Nanobody mutations against Jeotgalibacillus diaminopimelate epimerase

This site on diaminopimelate epimerase from Jeotgalibacillus poses a mixed chemical problem. A strand lies near a helix, and both interleave greasy side chains with polar and charged ones, so a binder must cover the former without burying the latter unpaired. All structures and binding effects here are computed predictions, not measurements.

Target sequence, possibly a single domain: MFEDFRFYFDIHQVVATETDAYTVYVKTRILDHEKKEYFEGIVRVDLNPVGIFPKPADIAKSVAPNDLRRKLGMEIKRYIKPQRRFLYELA

Starting nanobody: QVQLQESGGGLVQAGGSLRLSCKASGIVGRFMGHTWYRQAPGKERELVALIFGGGITATVDSVKGRFTISRDNVQNTVYLEMNNLKPEDTAVYYCNALDWYTDTDYWGQGTQVTVSS

In silico complex, binder last:
Amino acid sequence: MFEDFRFYFDIHQVVATETDAYTVYVKTRILDHEKKEYFEGIVRVDLNPVGIFPKPADIAKSVAPNDLRRKLGMEIKRYIKPQRRFLYELA
Amino acid sequence: QVQLQESGGGLVQAGGSLRLSCKASGIVGRFMGHTWYRQAPGKERELVALIFGGGITATVDSVKGRFTISRDNVQNTVYLEMNNLKPEDTAVYYCNALDWYTDTDYWGQGTQVTVSS
Repeated sequence: MFEDFRFYFDIHQVVATETDAYTVYVKTRILDHEKKEYFEGIVRVDLNPVGIFPKPADIAKSVAPNDLRRKLGMEIKRYIKPQRRFLYELA
Repeated sequence: QVQLQESGGGLVQAGGSLRLSCKASGIVGRFMGHTWYRQAPGKERELVALIFGGGITATVDSVKGRFTISRDNVQNTVYLEMNNLKPEDTAVYYCNALDWYTDTDYWGQGTQVTVSS
């Protein structure tokens, strides 16, 4: 249903919160199927040894449909995972 | 499918400067981050500098203030400007690009930098 939506992410800031724990501020831009801007804003993502956790409150503020919320969460994790090893250098 | 070509290495006296280039061929919009690594003889490859898609950068402490990473999106080229070079900067410098969508690293062939006293 939202397969034609495009997601663009950029790293805005990384903040250490605890030993081995970080919050990544991800600048997020979403375009709809007509390439019109659907959302632009920050989604915070917690990183720790257990995994990658986009903050549910930030996702909920960015998009309303549940399917789009799930897709945003999946896409932002996909964006963070391969870059995880570099993000600690920005804290 | 993506190829990186480094250039700009060479022999330079201590205190001198070099500018390394890493030109990417292929689909540009898939690269979200670029990294320079270096490897001295007998040592493991180490991170030197990185630049993310939006222009945020970081450098390791040993080169902070001396090296600057930048990007030219028109020419699909990433640069490492190296100033006040020291003998300990002698290494093969490698360019890396990360396609976050496919989780795939692309590497260049490396360019030798030699800093003499």

Numbering is sequential along each chain, not by an antibody scheme. The nanobody's CDR2 loop reaches the target's strand around Asp10 and the helix end near Leu90, while CDR3 lies along the helix from Arg78 to Arg85. Each round mutates the template, the best design so far. Mutated residues are always the nanobody's.

Round 1. When Gly53 to Pro, Tyr101 to Arg and Thr104 to Val are modeled together, the complex is destabilized. No reliable pose emerges. In the template, Gly53 grazes target Asp10, Tyr101 rests on target Arg78 and Thr104 has no steady partner. An arginine facing Arg78 may be repelled, but the effects cannot be separated.

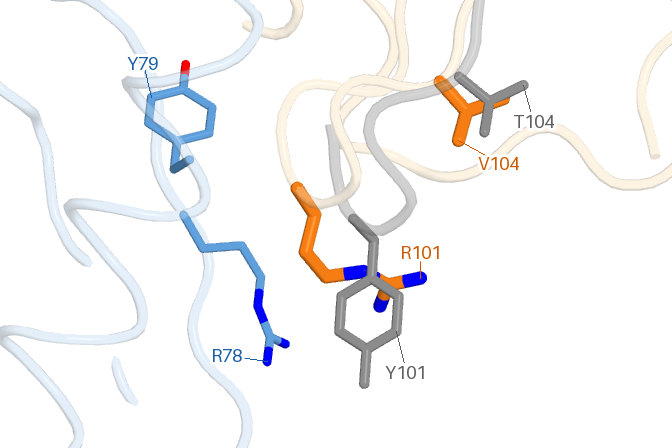
Tyr101 to Arg and Thr104 to Val laid onto the template's pose near target Arg78 and Tyr79, with old side chains gray, new ones orange and target residues blue. Here and below, any dashes link polar atoms that lie close in one sampled model; only those that persist from model to model count as bonds in the text.

Round 2. What Gly33 to Pro and Ala58 to Leu do to predicted binding is strengthen it greatly. In CDR1, Pro33 meets target Gln83, where glycine made no steady contact. Leu58 lies against target Glu89, whereas alanine only brushed Glu89 and Leu90. Nanobody Phe31 also picks up target Tyr8. Both mutations plausibly add nonpolar surface against the helix, and the pair enters the template.

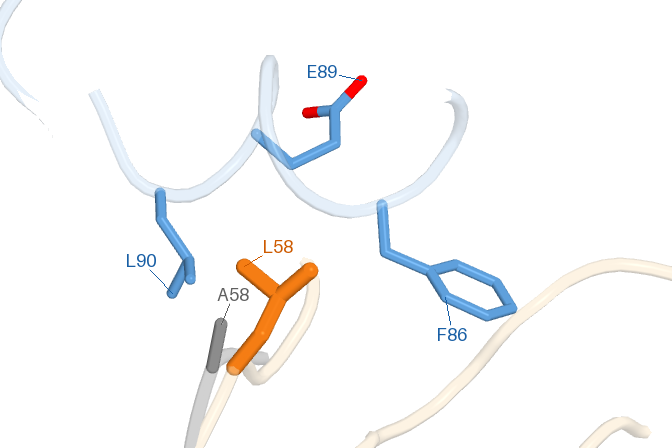
Ala58 to Leu beside target Phe86, Glu89 and Leu90.

Round 3. Swapped into the template, Ile56 to Phe boosts predicted binding. Isoleucine touched target His12 and Leu90, while the ring runs along His12, Gln13 and Val14, suggesting that a broad, flat side chain suits this strand. Nanobody Pro33 gains target Phe86 and nanobody Tyr37 hydrogen-bonds to Glu89, although nanobody Phe31 leaves Tyr8 and Phe52 leaves Leu87 and Leu90. Phe56 is carried forward.

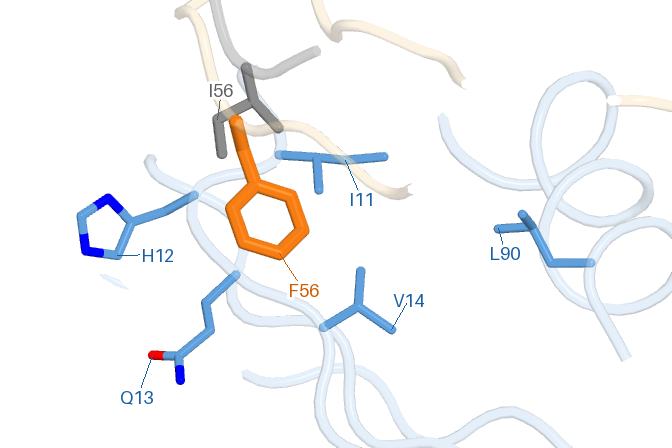
Ile56 to Phe with target Ile11, His12, Gln13, Val14 and Leu90.

Round 4. Note on Phe52 to Gly with Tyr101 to Gln: predicted affinity falls sharply. The model finds no dependable pose. The rings that covered target Ile11 and Arg78 are both gone, which probably weakens the hold on strand and helix at once.

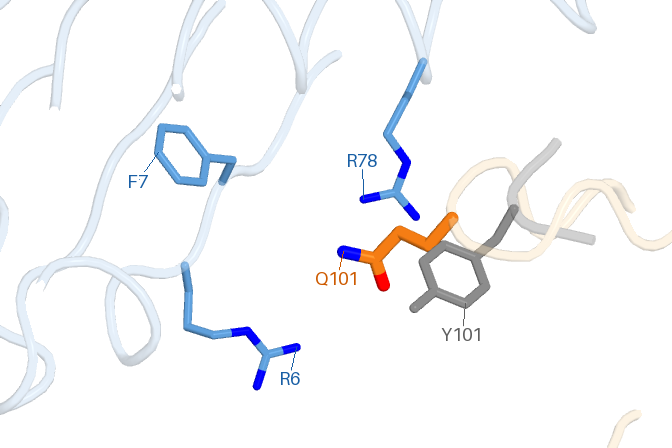
Tyr101 to Gln near target Arg6, Phe7 and Arg78.

Round 5. Against the target, the Leu98 to Ile variant is predicted to perform far worse than the template. Leucine spans target Pro82, Gln83 and Phe86, but isoleucine keeps only Phe86. Nanobody Pro33 and Tyr37 also lose Phe86 and Glu89, respectively. These isomers are similarly greasy, so shape is the likely cause: isoleucine branches closer to the backbone.

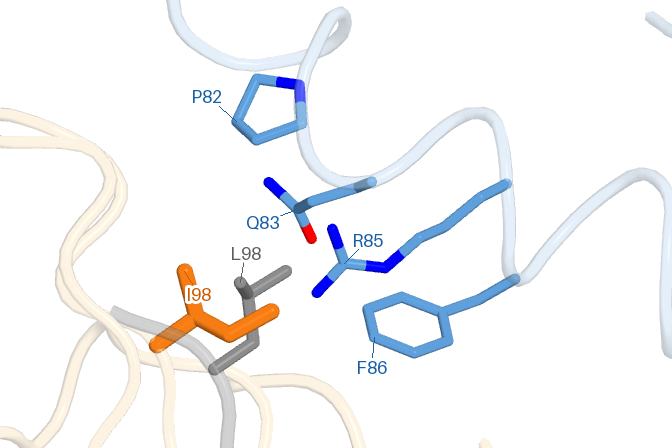
Leu98 to Ile against target Pro82, Gln83, Arg85 and Phe86.

Round 6. When Gly54 to Phe and Leu98 to His are modeled, the complex is strongly destabilized. Phe54 preserves the backbone hydrogen bond to target Asp10 and adds packing on Asp10 and Lys27. His98 holds Pro82 but gives up Gln83 and Phe86. That loss echoes round 5, though Phe54 may share the blame.

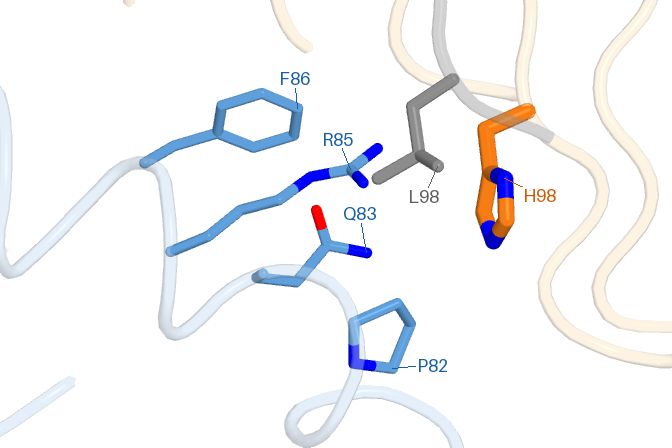
Leu98 to His against target Pro82, Gln83, Arg85 and Phe86.

Round 7. What Gly53 to Val and Asp105 to Val do to predicted binding is weaken it. Position 53 gains a backbone hydrogen bond to target Asp10, but Val105 cannot replace aspartate's salt bridge with target Arg85. The lost charge pair may outweigh the gain.

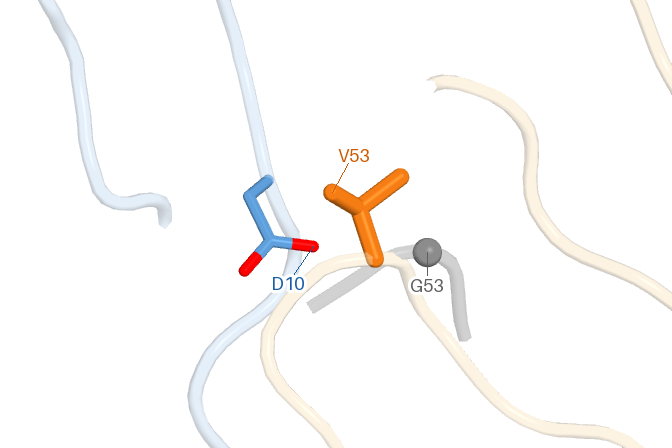
Gly53 to Val beside target Asp10.

Round 8. Swapped into the template, Gly54 to Ala and Leu58 to Phe impair predicted binding. Ala54 keeps the backbone bond to target Asp10 and adds packing there. Leu58 now sits on target Leu90, and Phe58 covers both Leu90 and Glu89. Meanwhile, nanobody Pro33 and Tyr37 lose Phe86 and Glu89, so the extra bulk may shift how the nanobody sits.

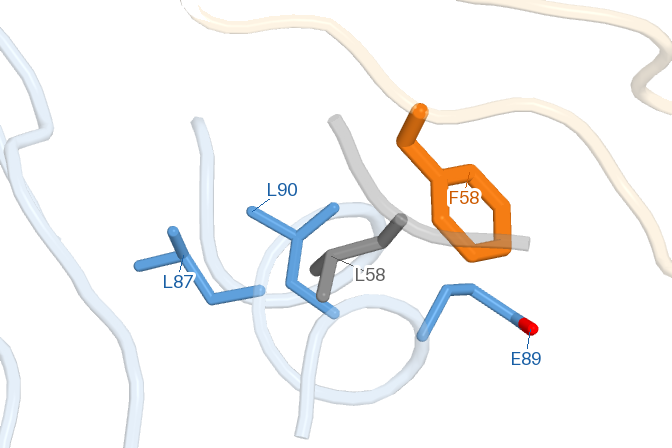
Leu58 to Phe near target Leu87, Glu89 and Leu90.

Round 9. Note on Gly54 to Asp, Phe56 to Ser and Leu98 to Phe: predicted affinity drops steeply. No pose can be trusted. The mutations put an acid where glycine bonded to target Asp10, remove the ring from the strand and enlarge the residue facing Pro82, Gln83 and Phe86. Any of these could be costly.

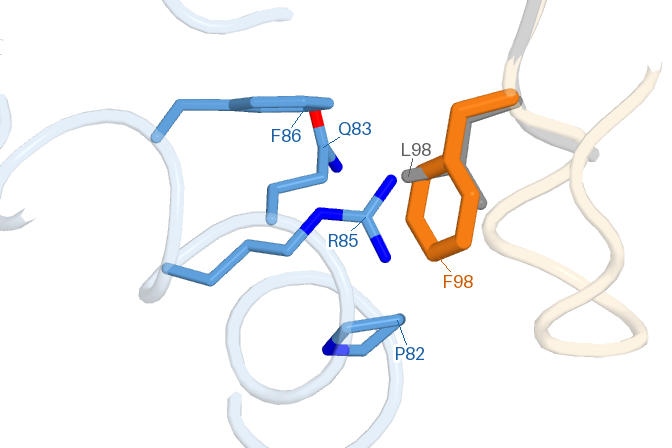
Leu98 to Phe laid onto the template's pose, with target Pro82, Gln83, Arg85 and Phe86.

Round 10. The variant with Thr59 to Val, Leu98 to Ile and Tyr101 to Leu is predicted to perform far worse than the template. Its placement is uncertain. Thr59 only skimmed target Leu90, while Tyr101 lay on Arg78. Ile98 is damaging alone, so this says little about the other mutations.

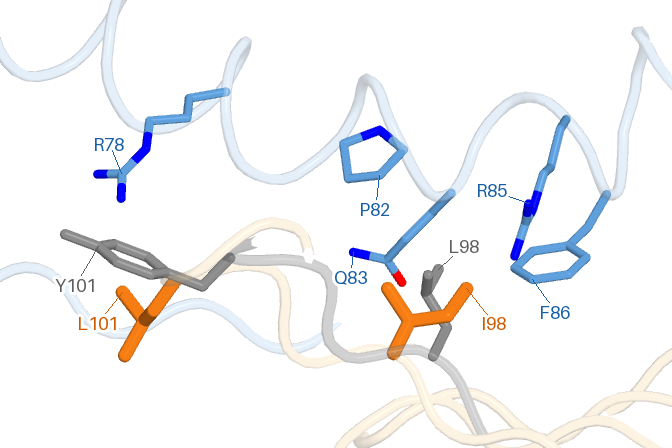
Leu98 to Ile and Tyr101 to Leu near target Arg78, Pro82, Gln83, Arg85 and Phe86.

Round 11. When Leu50 to Met and Trp100 to His are modeled, the complex is much less stable. Met50 retains target Phe86 and adds Leu90. Tryptophan covered target Tyr79 and Gln83, but histidine reaches only Tyr79. The smaller, more polar ring may leave the helix poorly covered.

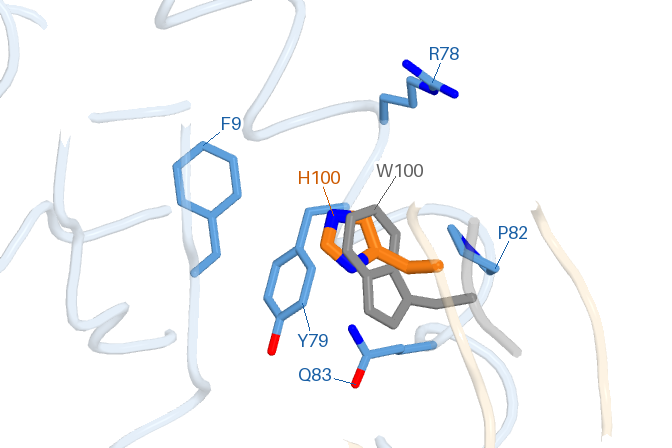
Trp100 to His among target Phe9, Arg78, Tyr79, Pro82 and Gln83.

Round 12. What Phe56 to Ser, Thr59 to Trp and Tyr101 to Leu do to predicted binding is weaken it severely. Ser56 trades packing along target His12 to Val14 for a hydrogen bond to the Ile11 backbone. Leu101 largely lets go of Arg78, and Trp59, like threonine, scarcely reaches Leu90. Lost aromatic packing is a plausible explanation.

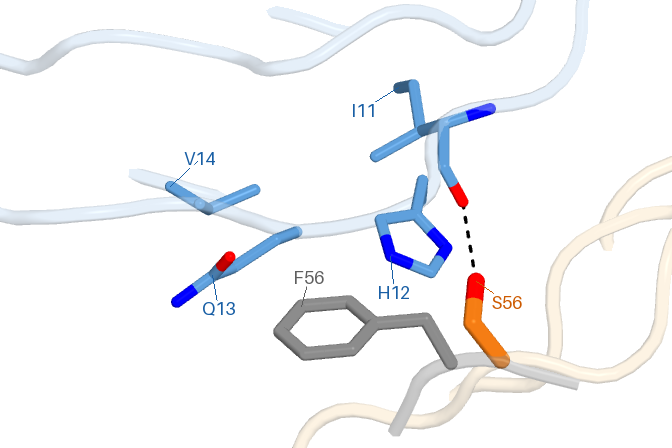
Phe56 to Ser along target Ile11, His12, Gln13 and Val14.

Round 13. Swapped into the template, Pro33 to Ala, Gly53 to Asp and Asp105 to Glu greatly impair predicted binding. Ala33 hardly reaches target Gln83 and Phe86, which proline covered. Asp53 only grazes target Asp10, as glycine did, but brings a like charge. Glu105 preserves the Arg85 salt bridge, making the other mutations likelier suspects.

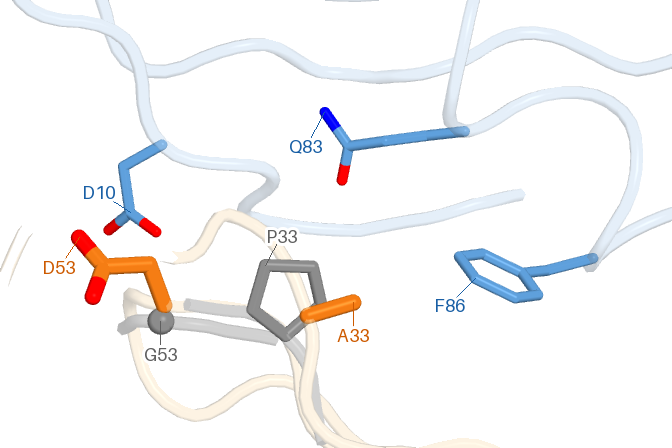
Pro33 to Ala and Gly53 to Asp with target Asp10, Gln83 and Phe86.

Round 14. Note on Phe56 to Arg: predicted affinity is far lower. Arginine hydrogen-bonds to the backbone of target His12 and touches Leu90, but abandons the packing along His12 to Val14. Several contacts elsewhere revert to their state before round 3. A flexible, charged chain appears to be a poor substitute for the ring.

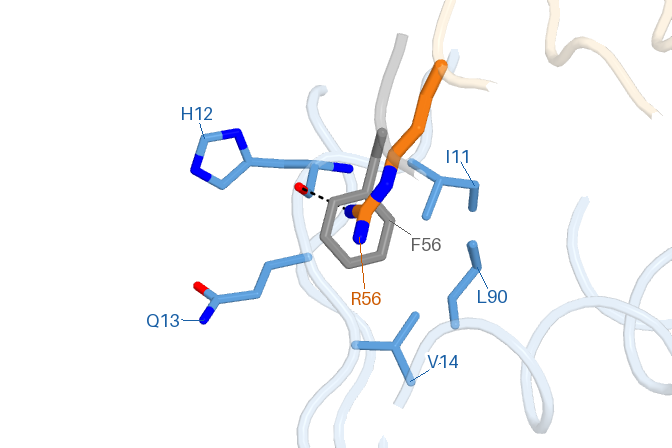
Phe56 to Arg with target Ile11, His12, Gln13, Val14 and Leu90.

Round 15. The variant with Gly54 to Ser and Leu58 to Lys is predicted to perform far worse than the template. Ser54 keeps the bond to target Asp10, packs there and adds a hydrogen bond to the Ile11 backbone. Lys58 still touches Leu90. These contacts do not explain the drop, though a charge beside leucine may be costly.

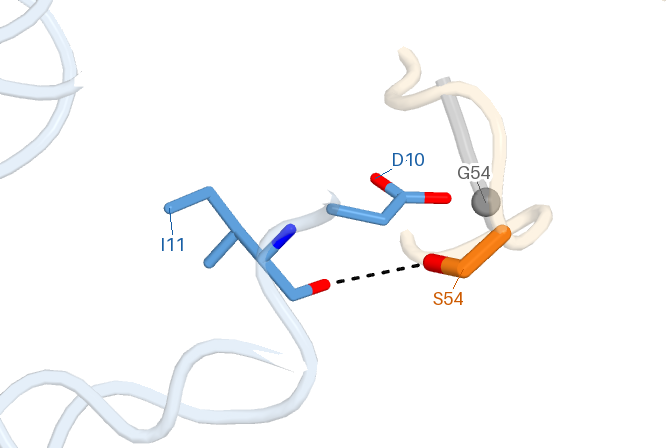
Gly54 to Ser beside target Asp10 and Ile11.

Round 16. When Phe31 to Asp, Phe52 to Gln and Thr102 to Arg are modeled, the complex is stabilized. Gln52 keeps phenylalanine's packing on target Ile11 and adds hydrogen bonds to Tyr79 and Gln83, linking strand and helix. Positions 31 and 102 had no steady partners; Asp31 only brushes target Phe9 and Tyr79, and Arg102 remains unengaged. Nanobody Thr35 takes over from Pro33 on Phe86, and Tyr37 releases Glu89, so that bond seems dispensable. Gln52 is the likeliest contributor but is not tested alone. All three mutations are kept.

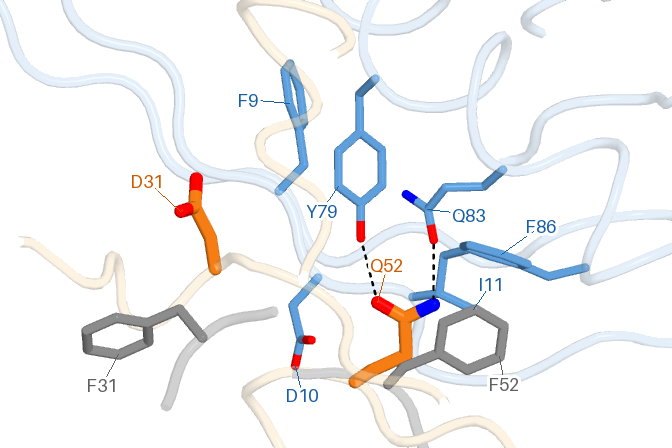
Phe52 to Gln and Phe31 to Asp with target Phe9, Asp10, Ile11, Tyr79, Gln83 and Phe86.

The best design combines Asp31, Pro33, Gln52, Phe56, Leu58 and Arg102. It has a confidently modeled interface and is predicted to bind far better than the start.

Final nanobody: QVQLQESGGGLVQAGGSLRLSCKASGIVGRDMPHTWYRQAPGKERELVALIQGGGFTLTVDSVKGRFTISRDNVQNTVYLEMNNLKPEDTAVYYCNALDWYRDTDYWGQGTQVTVSS

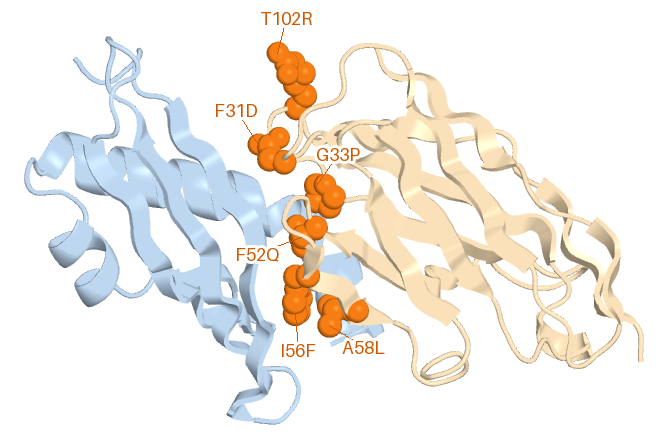
The final complex, with the target pale blue, the nanobody pale orange and side chains that differ from the start as orange spheres.

Along the target's strand, the predictions favor an aromatic ring at nanobody position 56, covering Ile11 to Val14, and glycines at 53 and 54, whose backbones bond to Asp10. Glutamine at 52 suits the polar groups of target Tyr79 and Gln83.

Along the helix, they favor nanobody Leu98 over Pro82, Gln83 and Phe86, Pro33 on Gln83, Leu47 and Leu50 on Phe86, and Leu58 by Leu90. Large aromatics at 100 and 101 cover target Phe9, Arg78 and Tyr79, and an acid at 105 pairs with Arg85.

The clearest things to avoid, each tested alone, are isoleucine at 98 and arginine at 56. Evidence from combined mutations also argues against side chains at 53 and 54, smaller residues at 100 and 101, and trading close packing for an isolated hydrogen bond.